Replacements in a nanobody designed against an archaeal Cro/C1 family transcription regulator

Target sequence: MGGRGPKRELAEKIAGEITLSDDPGATLRKWRTDFDVSQTDLAAELEVSSSVISDYESGRRESPGIGVVGRLVEGLLTIDERRGGDRIRQYGRVLSAGFDSDVVLDLREYASSVPLSELYDDVGATEVASGGTDRISGHTVIDSIEAITRLSSEEFFRLYGQSTNRVLVFTGVTRGEATAVALRVLNPTPNAVILHGIDEDDLWPHAADLARIDGYSLAVTTTPLEDLLDELVGLE

Starting nanobody, numbered sequentially along the chain: QVQLQESGGGLVQAGGSLRLSCAASGSDISDEIVGWYRQAPGKQREFVAISFKSIIIYAGSVKGRFTISRDNAKNTVYLQMNSLEPEDTAVYYCNVLYDGVDYWGQGTQVTVSA

Structure prediction before any mutation:
């Protein structure tokens, strides 16, 4: 399973539906047909006969093992990418549903995880509360005023993109009170948070306490936004 | 030490309304983070609404139907619940974060019948 963002989140959704279904074969058939992929095309991608796919879908063959589910899902996504990625993009647009265009400034998945301490050093961030996470797999850069004033707790959940193992970077922060309140209602809590535009002296005194209570790493930075974005893009 | 007392729960038919109150004593909560949470039988306590200064955030399941508000003169937080559904049935808890510590009330039962 390579890559991050919409492709990985979709892969996890499909695999989870198949493995948790009372009828895994029917669930596989549903997703294959949603992708407009024939049994023959999927079988060719997996280097098996089309009867293998048909047997799994009908239930003639025993429920597929976890490794087989993984290959089936990867096969569907690989075929979509080869065709130009329309289904992956469609689900990416669904993930953006409910946001105004200015809420999320950047959202990336890293090819491999990065030490959080190195990320902080690269963007000039000072950690003020430790959360116990040492590696991170992506980032989301967020206009904090737009997000806080417009989103419900469920809409905040979408800030994770396709992965929960990420740093959330909130821009336009003055003291961090509003951001800290918003972070309290996220479920699950973020693994790491950067408040951009303030230093330790500007930070609301209770923000670090809330981060420790709620269990996320909290850092602050005054690195100019363009420089921060350039550093974050380079982490892929 | 902050003490919280919820009131206003009860039995109501679907489509009805209730207003919950949470009276605080022991400390002034005017500038504190306050919220409402709920817990249905056999489930985890879940977020309903949170308020801090001008910031108000709702759970998606209640947005547009529920309104959190305050009366700082009475040191009281309210939850106006409109268009109630059977799925809203739960014990509702008031919460205040004061001096880095979460304080909770005893809860008030809301039951919405079909």
């Amino acid at each position: 399973m390579g890559g991050r963002g919409p492709k990985r989140e979709l892969a996890e959704k499909i695999a989870g539906e198949i493995t948790l279904s009372d009828d895994p074969g029917a669930t596989l058939r549903k997703w294959r047909t949603d992708f407009d992929v024939s049994q023959t095309d999927l079988a060719a991608e997996l280097e098996v006969s089309s009867s293998v796919i048909s047997d799994y879908e009908s239930g003639r063959r025993e429920s597929p093992g976890i490794g087989v589910v993984g290959r089936l899902v990867e096969g569907l996504l690989t075929i979509d990418e080869r065709r130009g990625g329309d289904r992956i993009r469609q689900y990416g647009r669904v993930l953006s549903a409910g946001f105004d265009s200015d809420v999320v400034l950047d959202l990336r998945e890293y090819a491999s995880s990065v030490p959080l301490s190195e990320l902080y050093d690269d963007v000039g961030a000072t950690e003020v509360a430790s959360g116990g996470t040492d590696r991170i797999s992506g980032h989301t850069v967020i206009d904090s005023i737009e997000a806080i004033t417009r989103l419900s707790s469920e809409e905040f959940f979408r800030l994770y993109g396709q992965s929960t193992n990420r740093v959330l970077v909130f821009t336009g922060v003055t003291r961090g009170e509003a951001t800290a309140v918003a972070l309290r209602v996220l479920n699950p809590t973020p693994n790491a948070v950067i408040l951009h535009g303030i230093d330790e002296d500007d930070l609301w005194p209770h923000a670090a306490d809330l981060a420790r209570i709620d269990g996320y790493s909290l850092a602050v930075t005054t690195t100019p936004l363009e420089d921060l974005l350039d550093e974050l893009v380079g982490l892929e | 030490q902050v003490q919280l007392q919820e009131s206003g729960g009860g039995l109501v038919q679907a489509g009805g309304s209730l207003r919950l109150s949470c009276a605080a004593s022991g400390s002034d909560i005017s500038d504190e983070i306050v919220g409402w949470y709920r817990q249905a039988p056999g489930k985890q306590r879940e977020f309903v609404a949170i308020s801090f200064k001008s910031i108000i955030i709702y759970a998606g399941s209640v947005k547009g139907r529920f309104t959190i508000s305050r009366d700082n003169a009475k040191n009281t937080v309210y939850l106006q619940m409109n268009s109630l559904e059977p799925e809203d049935t739960a014990v509702y808890y008031c919460n205040v974060l004061y001096d880095g510590v979460d304080y909770w009330g005893q809860g008030t039962q809301v039951t919405v019948s079909a």

All structures and outcomes here are computational predictions, judged at the interface rather than measured.

1. In the starting nanobody, L97 rests on target L210, while Y58 only grazes target S152 and S153, and G100 grazes target I213. Is the Y58→F + L97→M + G100→E variant predicted to bind less well than this parent sequence? Yes, less well. The pose shifts, M97 reaches target L210 and I213, and F58 has no lasting contact. E100 lands against target D209, so charge repulsion is a plausible cause, though the three effects cannot be separated.

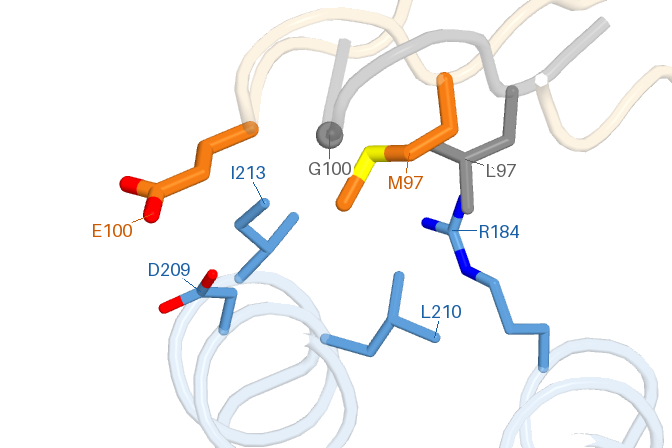
L97→M + G100→E near target D209, L210 and I213, with old side chains gray, new ones orange and target residues blue. In every panel, a dashed line is a polar contact in that particular model; the text follows the consensus of the predictions, so the two can differ.

2. Binder D102, in CDR3, forms a salt bridge with target R184. Is modelled binding tighter or looser after D102→S? Looser. The neutral serine finds no steady partner, which suggests that the charge pair helps hold the complex together.

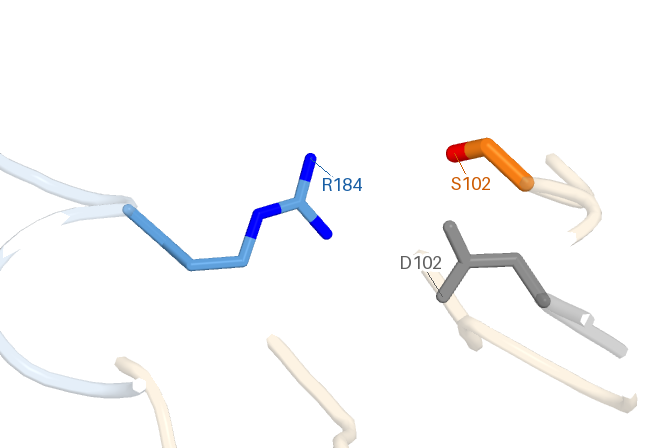
D102→S beside target R184.

3. In CDR2, I50 lies against target V181 and V185, I55 meets target A178, and Y58 sits at the rim. Imagine a variant carrying I50→Y + I55→M + Y58→H. How would its predicted affinity compare with the parent sequence's? Far lower. No reliable pose emerges, so there are no new contacts to read. Tyrosine may be too bulky against the two valines, but the other replacements could contribute.

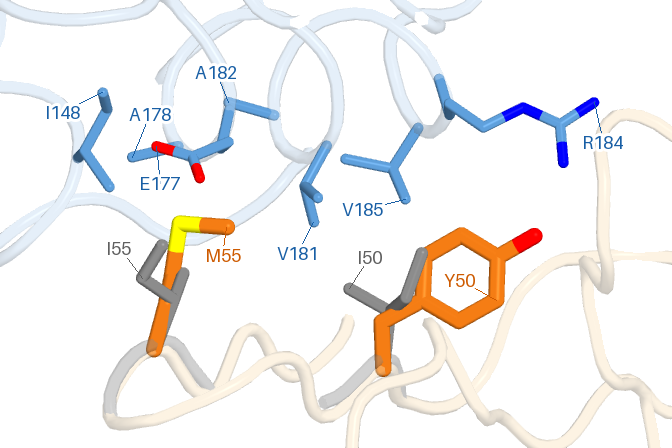
I50→Y + I55→M, overlaid on the parent pose near target A178, V181 and V185.

4. Binder F52 covers target E177 and V181, K53 pairs with that same glutamate, and Y58 is peripheral. Is F52→R + K53→P + Y58→R expected to weaken binding? Yes, greatly. The nanobody cannot be placed with confidence. Arginine may be a poor substitute for a ring on a partly nonpolar surface, and proline may distort CDR2, but neither is tested alone.

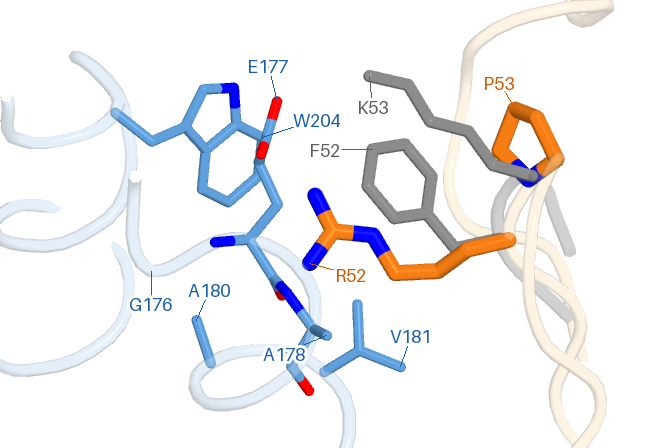
F52→R + K53→P, overlaid on the parent pose near target E177, V181 and W204.

5. K53→L alone removes the binder's salt bridge to target E177. Is predicted binding tighter or looser? Neither, really, and the parent sequence stays. L53 makes no steady contact, but the pose shifts, bringing binder F52 onto target W204 and binder I55 onto target E177. Either the salt bridge is worth little or the new packing compensates.

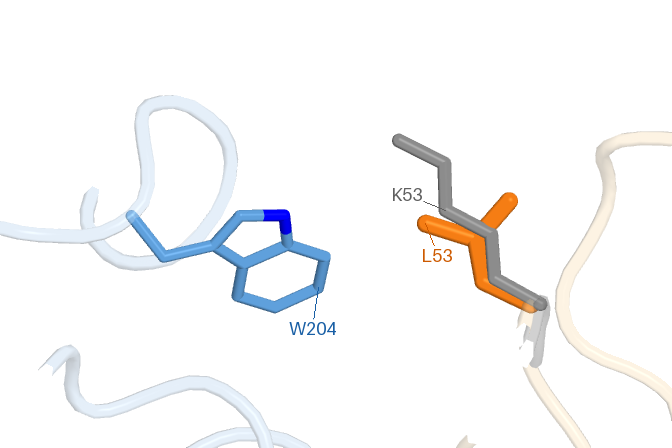
K53→L near target W204, with the parent overlaid on the variant's pose.

6. Binder Y58 just brushes target S152 and S153. Imagine changing only Y58→Q. How would the computed affinity compare? It is roughly unchanged, and the replacement is not kept. The pose moves and Q58 has no regular partner, so the ring appears dispensable.

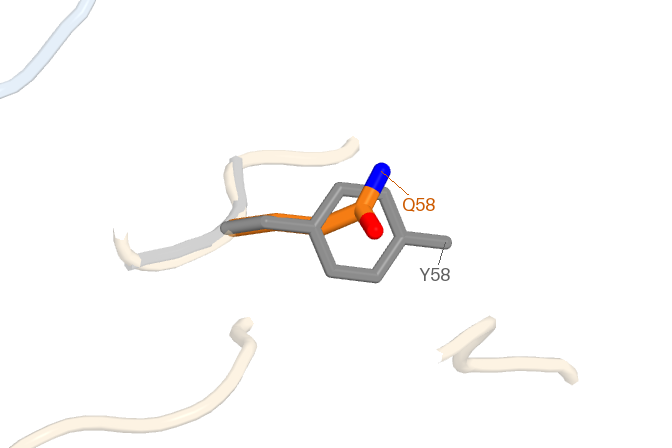
Y58→Q, with the parent overlaid on the variant's pose and no target residue near enough to draw.

7. Binder I57, in CDR2, sits on target A182 and V185. Is the I57→V variant predicted to bind less well than the parent sequence? Yes, far less well. No dependable pose remains, although only one carbon is removed. Isoleucine's extra reach may be needed against these small nonpolar residues, but there are no contacts to confirm this.

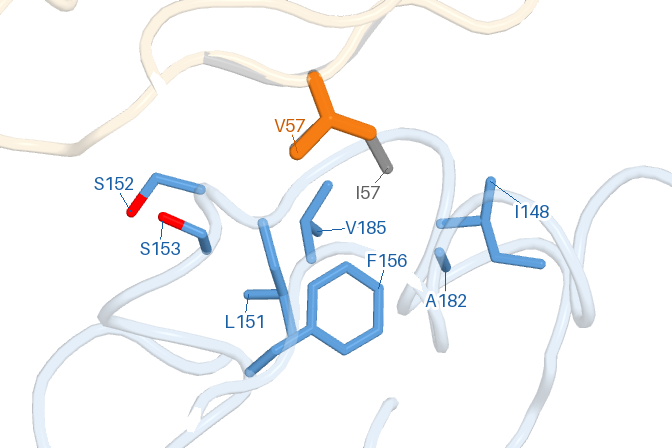
I57→V, overlaid on the parent pose near target A182 and V185.

8. Binder I50 touches target V181 and V185, while binder Y58 and A59 skim the target around S153. Should we expect tighter or looser binding after I50→K + Y58→D + A59→S? Much looser. The placement of the nanobody becomes uncertain. Burying a charged lysine against valines is a likely cost, though the other replacements may share the blame.

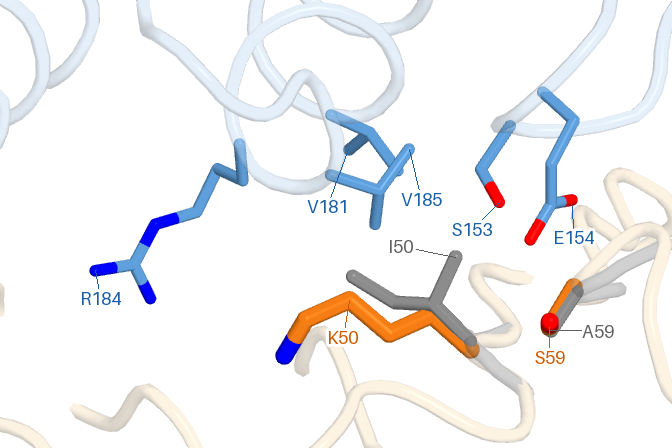
I50→K + A59→S, overlaid on the parent pose near target S153, E154, V181 and V185.

9. Binder I57 leans on target A182 and V185, whereas binder Y58 and G100 make only glancing contacts. How would predicted affinity compare after I57→T + Y58→L + G100→Q? It is far lower, with no convincing pose. Threonine is shorter and more polar than isoleucine, so the result fits variant 7 without isolating position 57.

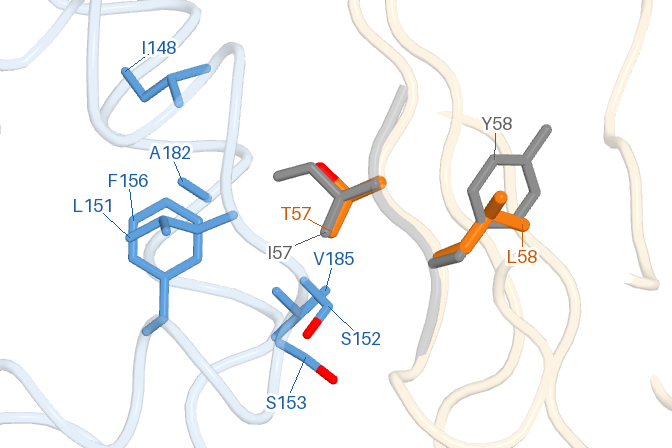
I57→T + Y58→L, overlaid on the parent pose near target S152, S153, A182 and V185.

10. Binder G100, in CDR3, has no side chain and scarcely reaches target I213. Is the G100→Y variant modelled to bind less well? No, it binds better and becomes the parent sequence. Y100 lies against target H206, D209 and I213 and hydrogen-bonds to the first two. Its ring and hydroxyl probably suit this mix of nonpolar and polar groups along a helix. CDR2 also adjusts: F52 gains target W204, I55 gains target E177 and V181, and I57 loses target V185.

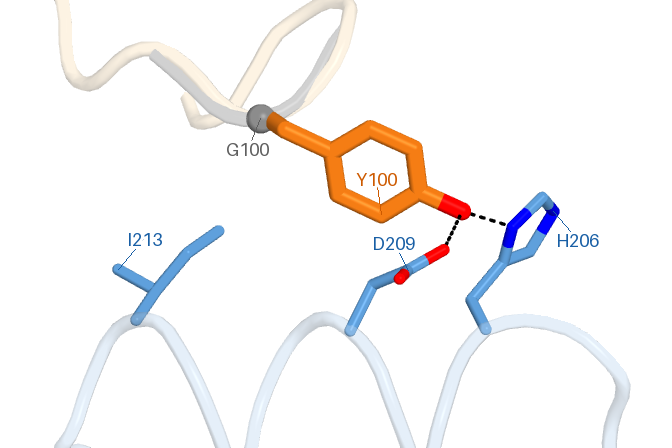
G100→Y near target H206, D209 and I213, with the parent overlaid on the variant's pose.

11. Binder L97 now contacts target R184 and L210. Is predicted binding tighter or looser after L97→P? Looser. Proline keeps both partners, but despite some gains elsewhere, binder Y100 loses target H206 and I213. The constrained backbone may reshape CDR3 and displace the tyrosine.

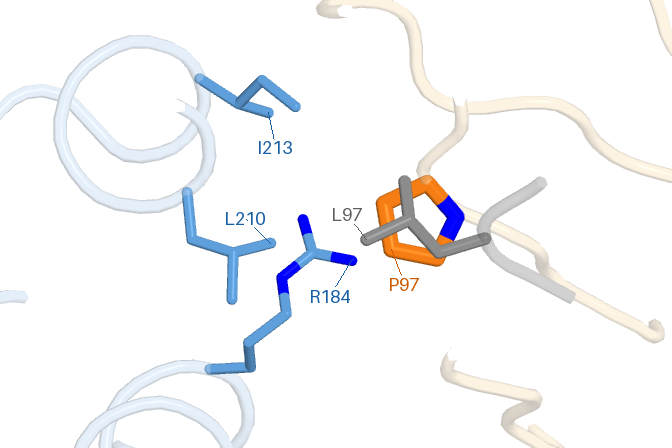
L97→P near target R184, L210 and I213.

12. Binder I55 touches target E177, A178 and V181; binder L97 touches target R184 and L210; and binder A59 has no steady partner. Imagine I55→W + A59→N + L97→E. How would modelled affinity compare with the parent sequence's? Far lower, and no trustworthy pose is found. Tryptophan could crowd the target helix, or glutamate could sit poorly against target L210.

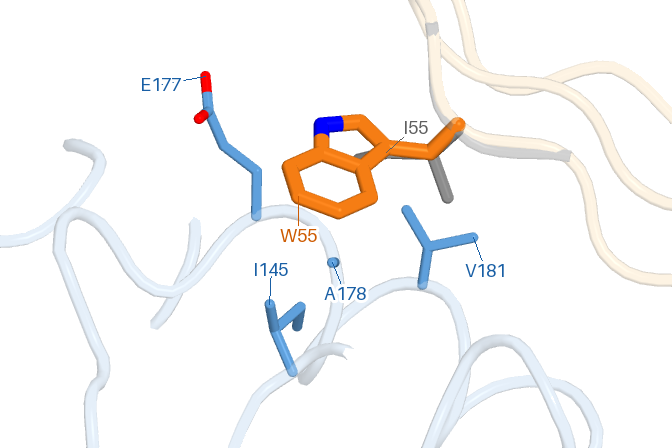
I55→W, overlaid on the parent pose near target E177, A178 and V181.

13. Binder I50 still rests on target V181 and V185, while binder Y58 and D99 lack stable contacts. Is I50→V + Y58→S + D99→R predicted to weaken binding? No, it strengthens it, and all three replacements join the parent sequence. V50 keeps both valine contacts, and neither S58 nor R99 engages the target steadily. Binder K63 gains a hydrogen bond to the backbone of target T149, Y100 gains target L210, and I55 loses target V181. The interface may settle more snugly, but the contacts do not reveal which replacement helps.

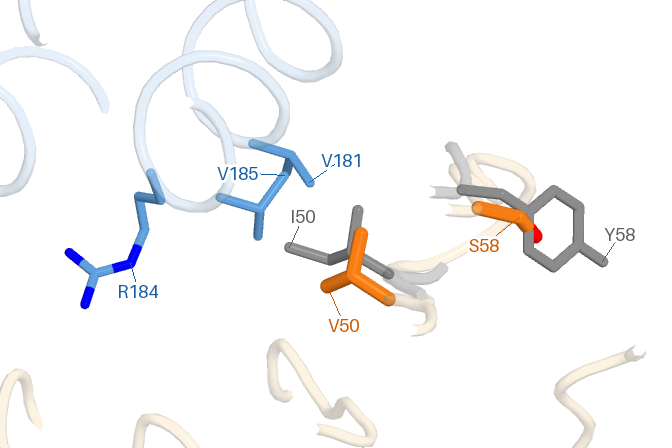
I50→V + Y58→S near target V181, R184 and V185.

14. Binder F52 spans target E177, V181 and W204, and binder I55 meets target E177 and A178. Binder K53 pairs with target E177, close to the target's like-charged R175. Is computed binding tighter or looser after F52→P + K53→Y + I55→K? Much looser, with no well-defined pose. Lost packing at 52 and 55 is a reasonable guess, since position 53 tolerates leucine in variant 5.

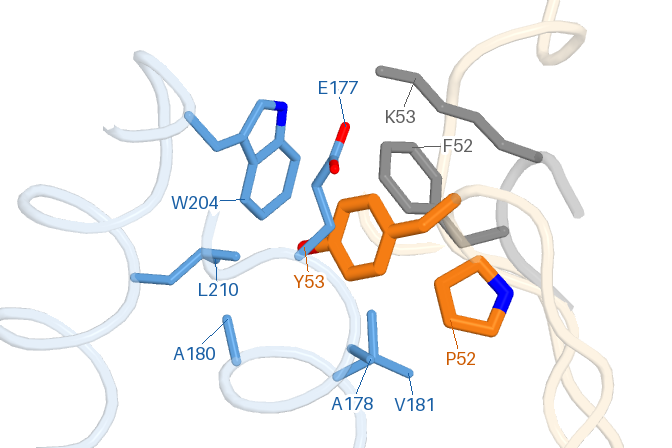
F52→P + K53→Y, overlaid on the parent pose near target E177, V181 and W204.

The best design is variant 13, which carries I50→V + Y58→S + D99→R + G100→Y and is predicted to bind far better than the start.

Its sequence: QVQLQESGGGLVQAGGSLRLSCAASGSDISDEIVGWYRQAPGKQREFVAVSFKSIIISAGSVKGRFTISRDNAKNTVYLQMNSLEPEDTAVYYCNVLYRYVDYWGQGTQVTVSA

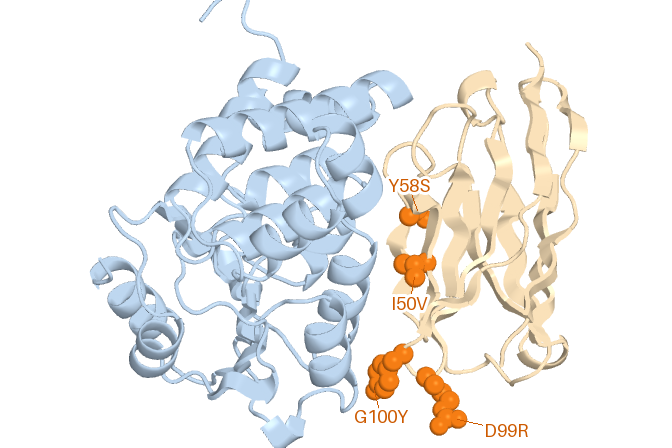
The final complex, with the target pale blue, the binder pale orange and side chains that differ from the start as orange spheres.

The predictions favor a closely fitted nonpolar surface over the target helix bearing A178, V181, A182 and V185. The binder supplies it with F47, F52, I55, a compact branched side chain at 50, and isoleucine rather than valine at 57. In CDR3, they favor an acidic residue at 102 opposite target R184, leucine at 97, and tyrosine at 100 against target H206, D209, L210 and I213. Framework K43, Q44 and K63 add polar contacts in the final model but are never varied.

Binder positions 53 and 58 look more forgiving. The predictions argue against shortening 57, removing the charge at 102 or placing proline at 97. Less certainly, because these replacements come only in combinations, they discourage bulk or charge at 50 and 55, loss of the ring at 52, and an acidic side chain at 100 beside target D209.